# Editing a nanobody against an XRE family transcriptional regulator

Target, from Alphaproteobacteria: MAKLAVTASGGNVFADLGLADAEGQHVKAGLVSKLAEVIADRGLSQTAAAKLTGISQPDLSKVLRGRFRDFSEARLMRALAALDSEVEITVRHDGREIGDPIRVRASA

Starting nanobody: QVQLQESGGGLVQPGGSLRLSCAASGDIGSIIIAGWYRQSPGKQRELVATIFIEDGISHVYSVKGRFTISRENAKNAWYLQMNSLKPEDTGVYYCHAITDSFRESWGQGTQVTVSS

A model of the two together, with the target as the first chain:
């Protein structure tokens, strides 16, 4: 973690420290890695992947290069679902799974 | 095309360390995502770690705090440093790359066995 000068002027200490959304970006990176794997496994061209996911070809190129700050986790999960991947969310409490997995569908 | 070859696997006691290496050859300039996957006996292959080559930012999954991924500046090799190894880390480890044409390459895999 890089040290940053902290100021009170903006009122958002986390933005000043560069910590904002770090965990969200980590989750997105995992989803993008899976997305890249699925596209490659299916042998999709960049154009075909764009049509199926609904993400423009320039945006897909950016996303796969790690530029996904402006993409939501939900959009990335829907892109995976649009490629016929099953995306499930599991919640654990005290080490135990709670209920059935929550499934993400392409057409929310 | 990109070719990948792993090395550094082996047998290690719990609590020990290993460093896996992936050597890349061919069209290595086309690589945009580099990473490691593993497959434990009876389980599906899972993502362990990735680096997005352009920004150099790395991410490690499922083994929080015990593994680190790094790469050479020339993009021809990347590494998985595995510390505090546990029996559940046993499996075949594959290096993996995605190119700018959205194609993937896999190594042949290197066995890691953690047992006393």
């Amino acid at each position: 973690m890089a040290k940053l000068a902290v100021t009170a002027s903006g009122g958002n200490v986390f933005a000043d420290l560069g910590l904002a959304d770090a965990e969200g970006q980590h989750v997105k990176a995992g989803l993008v890695s899976k997305l890249a794997e699925v596209i490659a496994d299916r042998g999709l061209s960049q154009t075909a992947a764009a049509k199926l996911t609904g993400i423009s070809q320039p945006d897909l190129s950016k996303v796969l290069r790690g530029r996904f700050r402006d993409f939501s986790e939900a959009r990335l999960m829907r892109a995976l679902a649009a490629l016929d991947s099953e995306v499930e969310i599991t919640v654990r409490h005290d080490g135990r799974e709670i209920g059935d997995p929550i499934r993400v569908r392409a057409s929310a | 095309q990109v070719q990948l070859q792993e090395s550094g696997g082996g047998l290690v006691q719990p609590g020990g360390s290993l460093r896996l290496s992936c050597a890349a050859s061919g069209d290595i300039g086309s690589i945009i995502i580099a990473g490691w996957y593993r497959q434990s006996p009876g389980k599906q292959r899972e993502l362990v770690a990735t680096i997005f080559i352009e920004d150099g930012i790395s991410h490690v999954y499922s083994v929080k705090g015990r593994f680190t991924i790094s790469r050479e500046n020339a993009k021809n090799a990347w590494y998985l440093q595995m510390n505090s190894l546990k029996p559940e880390d046993t499996g075949v480890y594959y290096c993996h790359a995605i190119t700018d044409s959205f194609r993937e390459s896999w190594g042949q895999g290197t066995q890691v066995t953690v047992s006393s």

The site spans helical target residues between His26 and Arg65, plus loops around Leu44 and Arg67. The nanobody's second binding loop, CDR2, lays Phe52 against target Ala29, Val32 and Phe68, while CDR3 reaches target Ile39 and Gln46. Both chains are numbered sequentially, without an antibody numbering scheme.

All structures and binding effects here are computed, not measured in a laboratory. Each step edits the nanobody and is compared with the working design, the best so far.

## Step 1: p.Glu54Asn, p.His59Val, p.Phe102Met

Glu54 forms a salt bridge with target Arg67, His59 hydrogen-bonds to target His26, and Phe102 packs against target Ile39, Gln46, Leu60 and Leu64. Predicted affinity decreases sharply, and no reliable pose emerges. Disturbing three separate contact points may be too much.

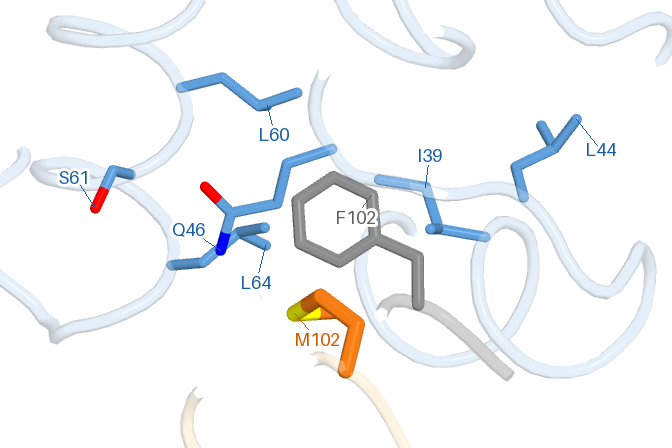
p.Phe102Met near target Ile39 and Leu64, with old side chains gray, new ones orange and target residues blue. Throughout, dashed lines are the polar contacts of just the one model drawn; the text follows the consensus of the predictions, so the two can differ.

## Step 2: p.Phe52Tyr, p.Ile98Tyr, p.Glu104His

Phe52 also touches target Leu64, Arg65 and Gly66. Ile98 rests on target Ala36, and Glu104 on target Ala40. The predicted loss is large, with the pose uncertain. A hydroxyl may suit the largely nonpolar surroundings of position 52 poorly.

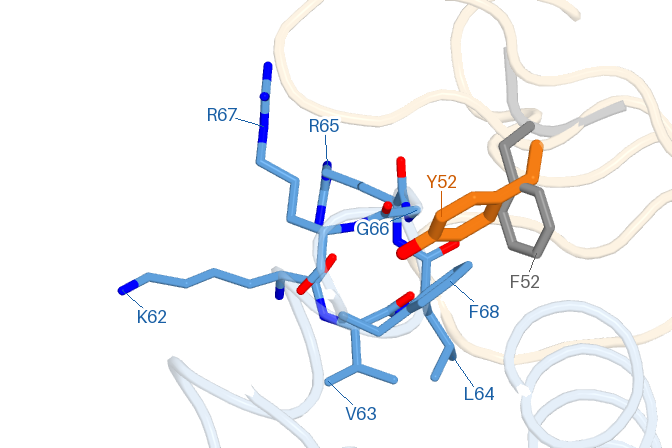
p.Phe52Tyr near target Leu64 and Phe68, overlaid on the earlier pose.

## Step 3: p.Asp100Pro, p.Phe102Ile, p.Glu104Gly

Asp100 makes a backbone hydrogen bond with target Gln46, Phe102 covers target Ile39, and Glu104 lies near target Asp41. The modelled interface deteriorates badly, leaving no dependable pose. Rigid proline and flexible glycine could both reshape CDR3.

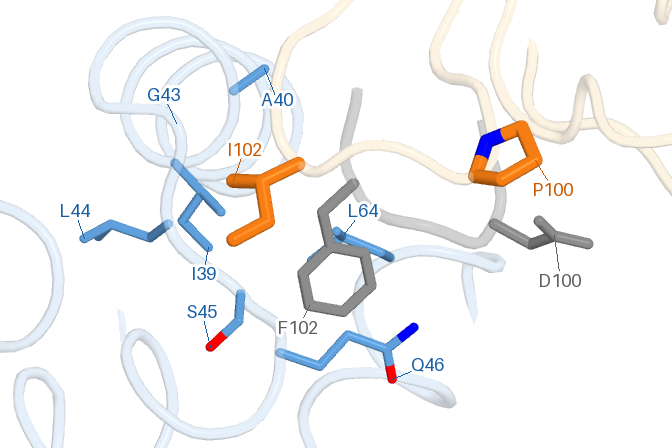
p.Phe102Ile and p.Asp100Pro near target Ile39 and Gln46, overlaid on the earlier pose.

## Step 4: p.Ile33Leu, p.Phe102Asp, p.Arg103Lys

Ile33 and Phe102 both contact target Leu64, and Arg103 hydrogen-bonds to the backbone of target Leu44. A large predicted loss follows, without a trustworthy pose. Burying aspartate's charge against hydrophobic residues is probably costly.

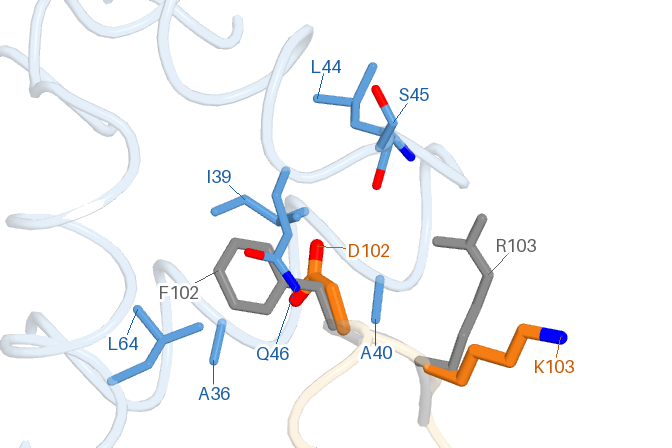
p.Phe102Asp and p.Arg103Lys near target Ile39 and Leu44, overlaid on the earlier pose.

## Step 5: p.Asp55Gly, p.Phe102Ile, p.Glu104Ser

Asp55 grazes target Gly66, Phe102 reaches target Leu60, and Glu104 faces the like charge of target Asp41. Predicted affinity increases, and this becomes the working design.

Ile102 keeps target Ile39, Gln46 and Leu64, trading Leu60 for Ala40. Ser104 barely meets the target, and Glu54 gains a backbone hydrogen bond with target Arg65. Relief of charge repulsion plausibly helps, although no edit is isolated. Step 3 also contained Ile102 and removed that charge, which casts suspicion on its proline.

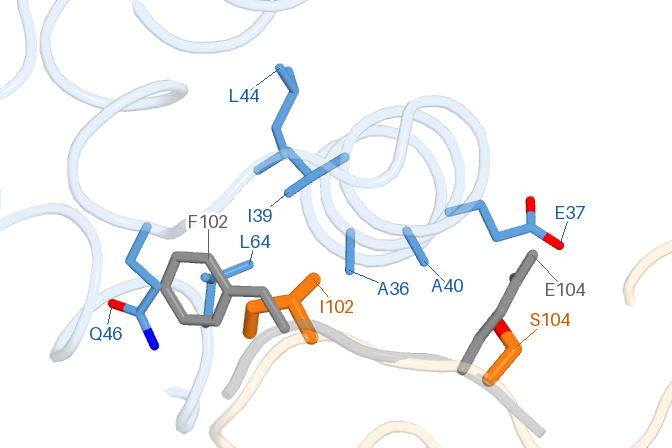
p.Phe102Ile and p.Glu104Ser near target Ile39 and Ala40.

## Step 6: p.Ile53Leu, p.Ile102Leu, p.Ser104Arg

Ile53 packs on target Arg65, Ile102 lies against target Ile39, and Ser104 brushes target Ala40. Predicted affinity is about unchanged, so the working design stays. Arg104 forms salt bridges with target Glu37 and Asp41, while Leu53 nearly loses contact and Leu102 leaves target Ala40. Exposed salt bridges may add little, or the changes may cancel.

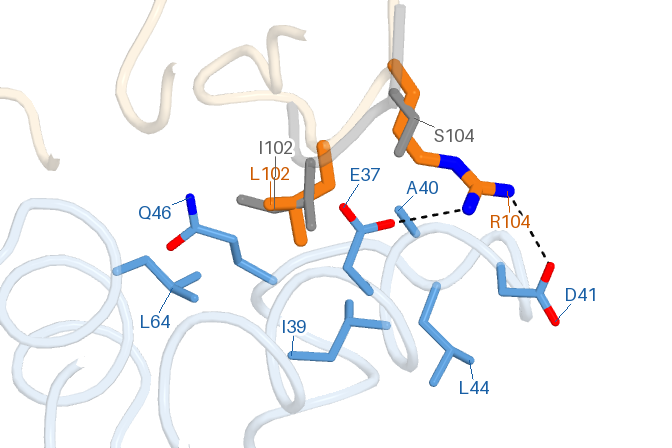
p.Ile102Leu and p.Ser104Arg near target Ile39, Glu37 and Asp41.

## Step 7: p.Phe52Pro, p.Ile102Tyr, p.Arg103Asn

Phe52 spans target Ala29 to Phe68, Ile102 meets target Leu64, and Arg103 contacts target Gly43 and Leu44. The modelled interface deteriorates severely, and the pose is unresolved. Proline probably cannot replace the ring's broad packing surface.

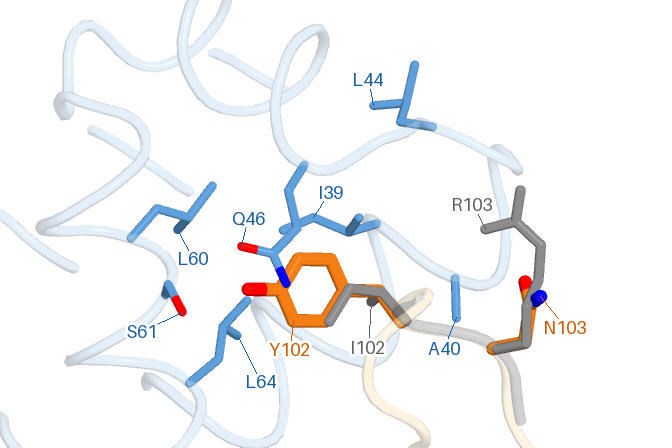
p.Ile102Tyr and p.Arg103Asn near target Ile39 and Leu44, overlaid on the earlier pose.

## Step 8: p.Ile53Lys, p.Glu54Asp, p.Ile102Thr

Ile53 touches target Arg65, Glu54 pairs with target Arg67, and Ile102 packs on target Ile39 and Leu64. There is no clear predicted change, and the edits are dropped. Lys53 makes little contact, but Asp54 preserves the salt bridge. Thr102 keeps target Ile39 and hydrogen-bonds to the target's Leu44 backbone, perhaps compensating for lost packing.

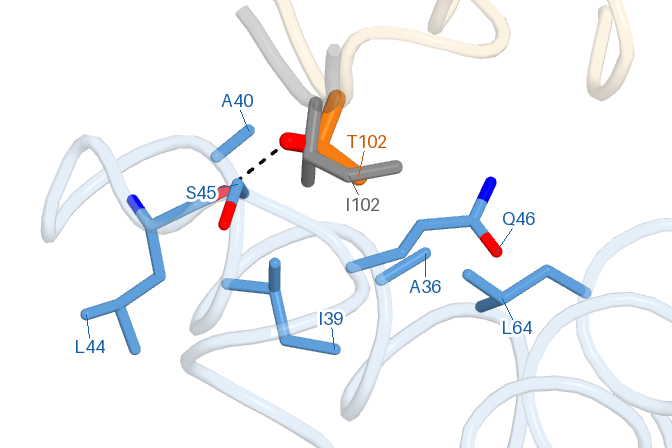
p.Ile102Thr near target Ile39 and Leu44.

## Step 9: p.Phe52Trp, p.Ile102Tyr, p.Arg103Gln

Phe52 sits against target Val32 and Phe68, Ile102 against target Ile39, and Arg103 against target Gly43. Predicted affinity decreases steeply, with no credible placement. Either enlarged side chain may crowd its site.

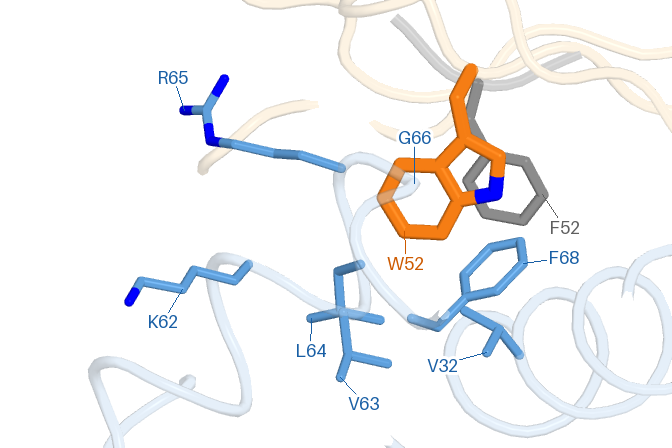
p.Phe52Trp near target Val32 and Phe68, overlaid on the earlier pose.

## Step 10: p.Phe52Tyr, p.Asp100Arg, p.Arg103Asp

Phe52 contacts target Leu64 through Gly66, while Asp100 and Arg103 hydrogen-bond to target Gln46 and Leu44, respectively. The result is a large predicted loss and an uncertain pose. Tyr52 recurs from step 2, but the two charge reversals could also be responsible.

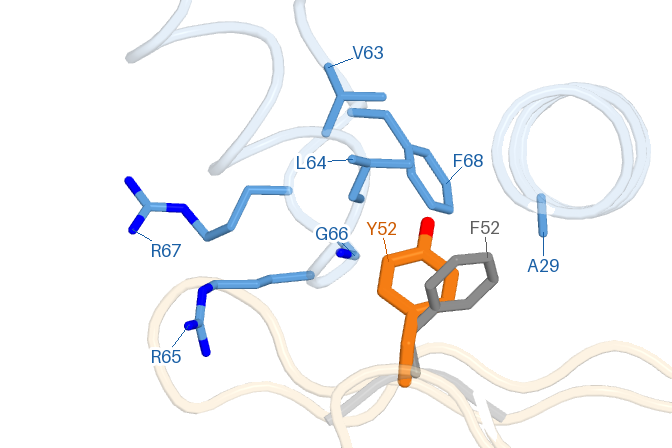
p.Phe52Tyr near target Ala29 and Phe68, overlaid on the earlier pose.

## Step 11: p.Phe52Gly, p.Gly55Glu, p.Ser58Tyr

Phe52 and Ser58 share target Ala29, and Gly55 skims target Arg65 and Gly66. Predicted affinity decreases greatly, and the nanobody finds no convincing position. Removing the ring likely leaves a cavity.

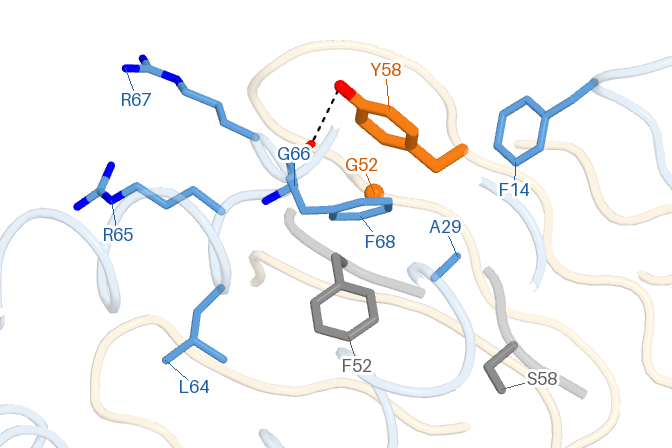
p.Phe52Gly and p.Ser58Tyr near target Ala29 and Phe68.

## Step 12: p.Gly56Met, p.Ser58Lys, p.Arg103Gln

Gly56 grazes target Phe68, Ser58 touches target Ala29, and Arg103 bonds to the target's Leu44 backbone. The modelled interface rates about the same, so nothing is retained. Met56 and Lys58 make no steady contact, and Gln103 only brushes target Ala40. Arg103 thus seems dispensable, pointing to the aromatic edits in step 9.

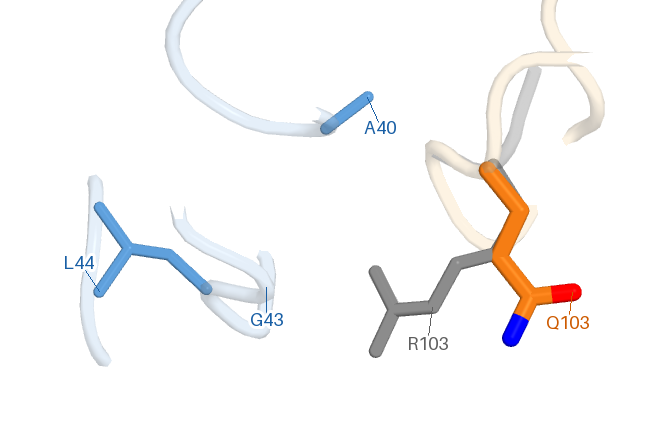
p.Arg103Gln near target Ala40, Gly43 and Leu44.

## Step 13: p.Phe52Leu, p.Glu54Ile, p.Ile102Ala

Phe52 packs on target Val32 and Leu64, Glu54 pairs with target Arg67, and Ile102 covers target Ile39. A large predicted loss results. The nanobody adopts a different pose: Leu52 retains only target Gly66 and Phe68, Ile54 moves onto target Val32 and Leu64, and Ala102 lands on target His26 and Val27. The original arrangement may have lost too many anchors.

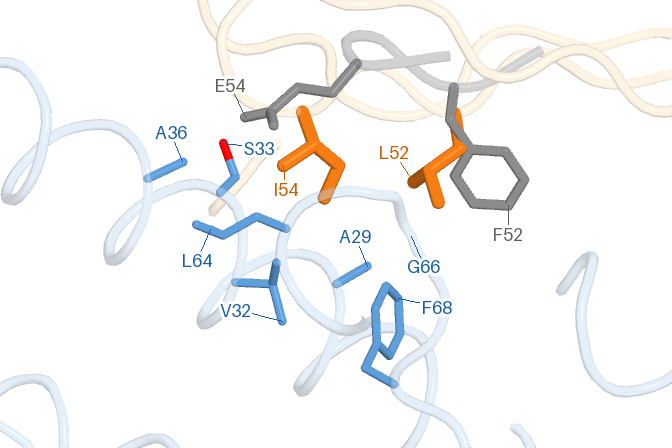
p.Phe52Leu and p.Glu54Ile near target Val32 and Phe68, with the old binder overlaid on the new pose.

## Step 14: p.Ile28Val, p.Ile53Val, p.Gly55Glu

Ile28 has no steady target contact, Ile53 packs on target Arg65, and Gly55 barely reaches target Arg65 and Gly66. This brings a predicted gain and a new working design.

The pose shifts. Glu55 packs on target Gly66 and Arg67 and forms a salt bridge with the latter, while neither valine makes steady contact. His59 regains target Ala29, and Tyr61 its hydrogen bond to the target's His26 backbone. The charge pairing, the repositioning or both may contribute.

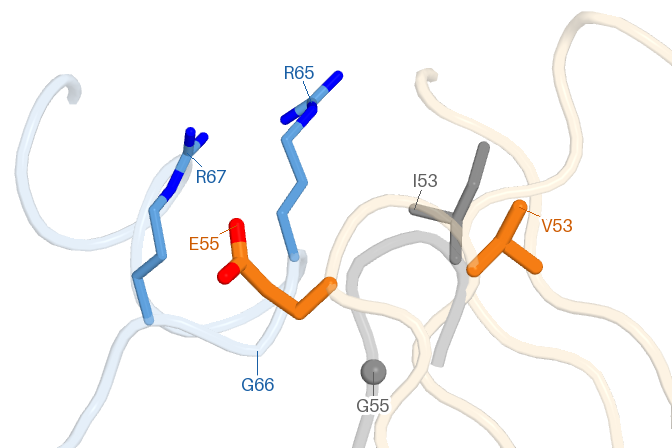
p.Gly55Glu and p.Ile53Val near target Arg65 and Arg67, with the old binder overlaid on the new pose.

## Step 15: p.Glu55Tyr, p.Ile57Val, p.Ile102Leu

Glu55 pairs with target Arg67, Ile57 grazes target Gly66, and Ile102 packs on target Ile39 and Leu64. The modelled interface deteriorates. Tyr55 replaces the salt bridge with a hydrogen bond, Val57 meets target Phe14, and Leu102 adds target Gln46. Since Leu102 was tolerated earlier, the CDR2 edits seem likelier causes, perhaps through tyrosine's bulk.

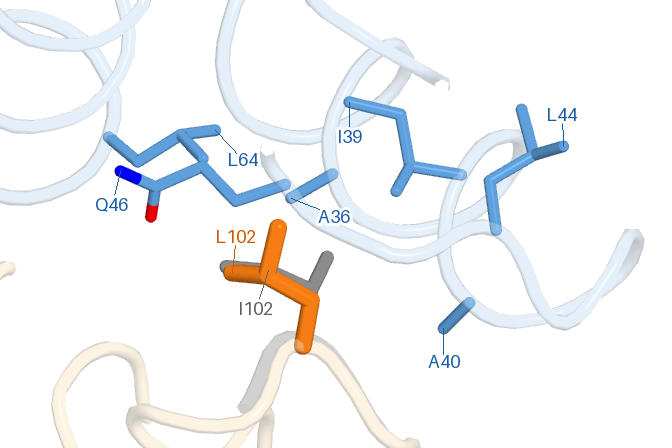
p.Ile102Leu near target Ile39, Gln46 and Leu64.

## Step 16: p.Val28Ile, p.Ile102Phe, p.Ser104Glu

Val28 is clear of the target, Ile102 contacts target Ile39 and Leu64, and Ser104 skims target Ala40. With these starting residues restored, predicted affinity decreases sharply. Ile28 makes no steady contact, Phe102 again reaches target Leu60, and Glu104 again approaches target Asp41. Repulsion or an ill-fitting ring probably outweighs the extra packing, consistent with step 5.

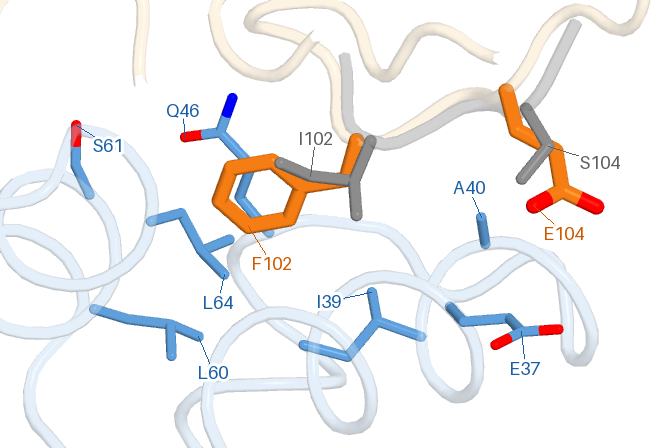
p.Ile102Phe and p.Ser104Glu near target Leu60 and Ala40.

## Step 17: p.Gly56Ile, p.Ile102Glu, p.Arg103Leu

Gly56 lacks steady contacts, Ile102 rests on target Ile39 and Leu64, and Arg103 hydrogen-bonds to the target backbone at Gly43 and Leu44. The predicted loss is severe, with no reliable pose. As in step 4, an acid at 102 may be poorly accommodated.

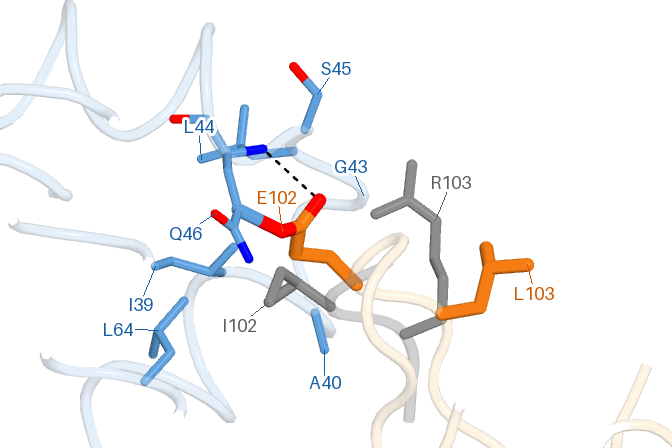
p.Ile102Glu and p.Arg103Leu near target Ile39 and Leu44, overlaid on the earlier pose.

## Step 18: p.Ile51Phe, p.Ile98Thr, p.Ile102Ser

Ile51 makes no steady contact, Ile98 touches target Ala36, and Ile102 meets target Ile39 and Leu64. Predicted affinity holds roughly level, and the working design stands. Phe51 stays clear, Thr98 keeps target Ala36, and Ser102 hydrogen-bonds to target Gln46. As with threonine, a hydrogen bond may substitute for packing at 102.

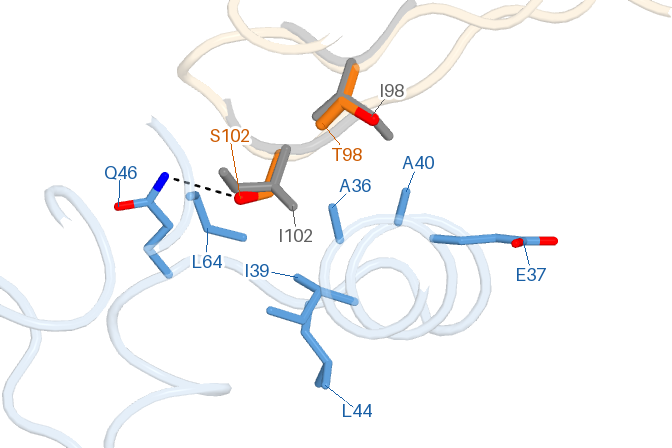
p.Ile102Ser and p.Ile98Thr near target Gln46 and Ala36.

## Step 19: p.Val53Ile, p.Glu55Val, p.Ser58Glu

Val53 and Ser58 have no steady target contacts, while Glu55 pairs with target Arg67. Little predicted change follows, and the edits are set aside. Ile53 and Glu58 remain clear, and Val55 packs only on target Gly66. Glu55's salt bridge therefore appears inessential and is unlikely to explain step 14 or 15 by itself.

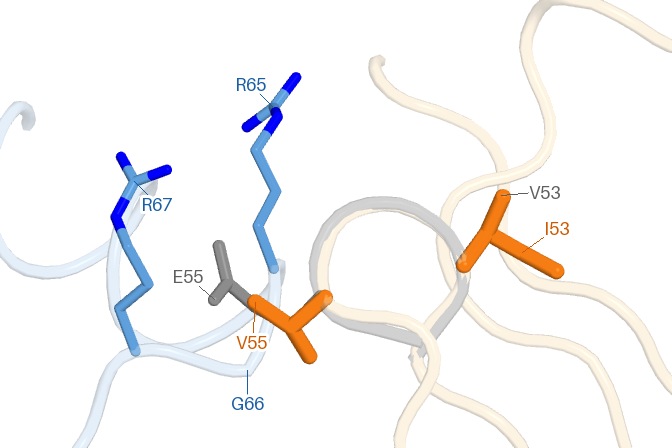
p.Glu55Val and p.Val53Ile near target Arg65, Gly66 and Arg67.

## The final design

The best design comes from step 14. It carries p.Ile28Val, p.Ile53Val, p.Asp55Glu, p.Phe102Ile and p.Glu104Ser, with a confidently modelled interface and a large predicted gain over the start.

Final nanobody: QVQLQESGGGLVQPGGSLRLSCAASGDVGSIIIAGWYRQSPGKQRELVATIFVEEGISHVYSVKGRFTISRENAKNAWYLQMNSLKPEDTGVYYCHAITDSIRSSWGQGTQVTVSS

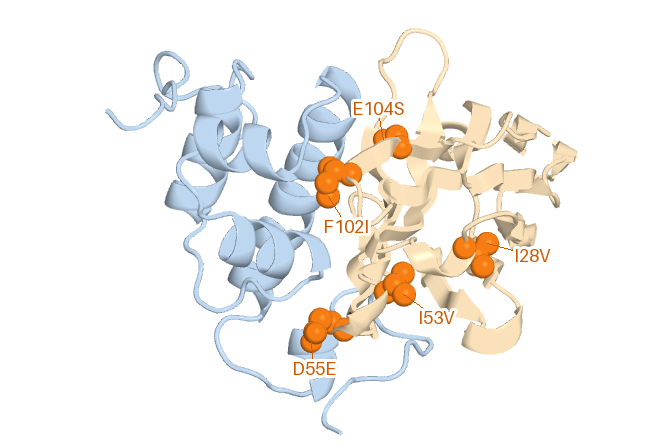
The final complex, with the target pale blue, the binder pale orange and changed side chains as orange spheres.

## What the predictions favor

The predictions favor phenylalanine at nanobody position 52, against target Ala29, Val32, Leu64 and Phe68. Every replacement accompanies a large predicted loss, though always alongside other edits. An acid at 54 suits target Arg67, whereas a second at 55 appears optional. The nanobody's His59 and Tyr61 hydrogen-bond to target His26, and its Tyr37 to target Glu37; the tyrosines are never varied.

In CDR3, the predictions favor a small or medium uncharged side chain at 102: isoleucine or leucine to pack on target Ile39 and Leu64, or threonine or serine to hydrogen-bond nearby. Serine or arginine suits 104. They argue against acids or aromatic rings at 102, proline at 100, and a negative charge at 104 beside target Asp41.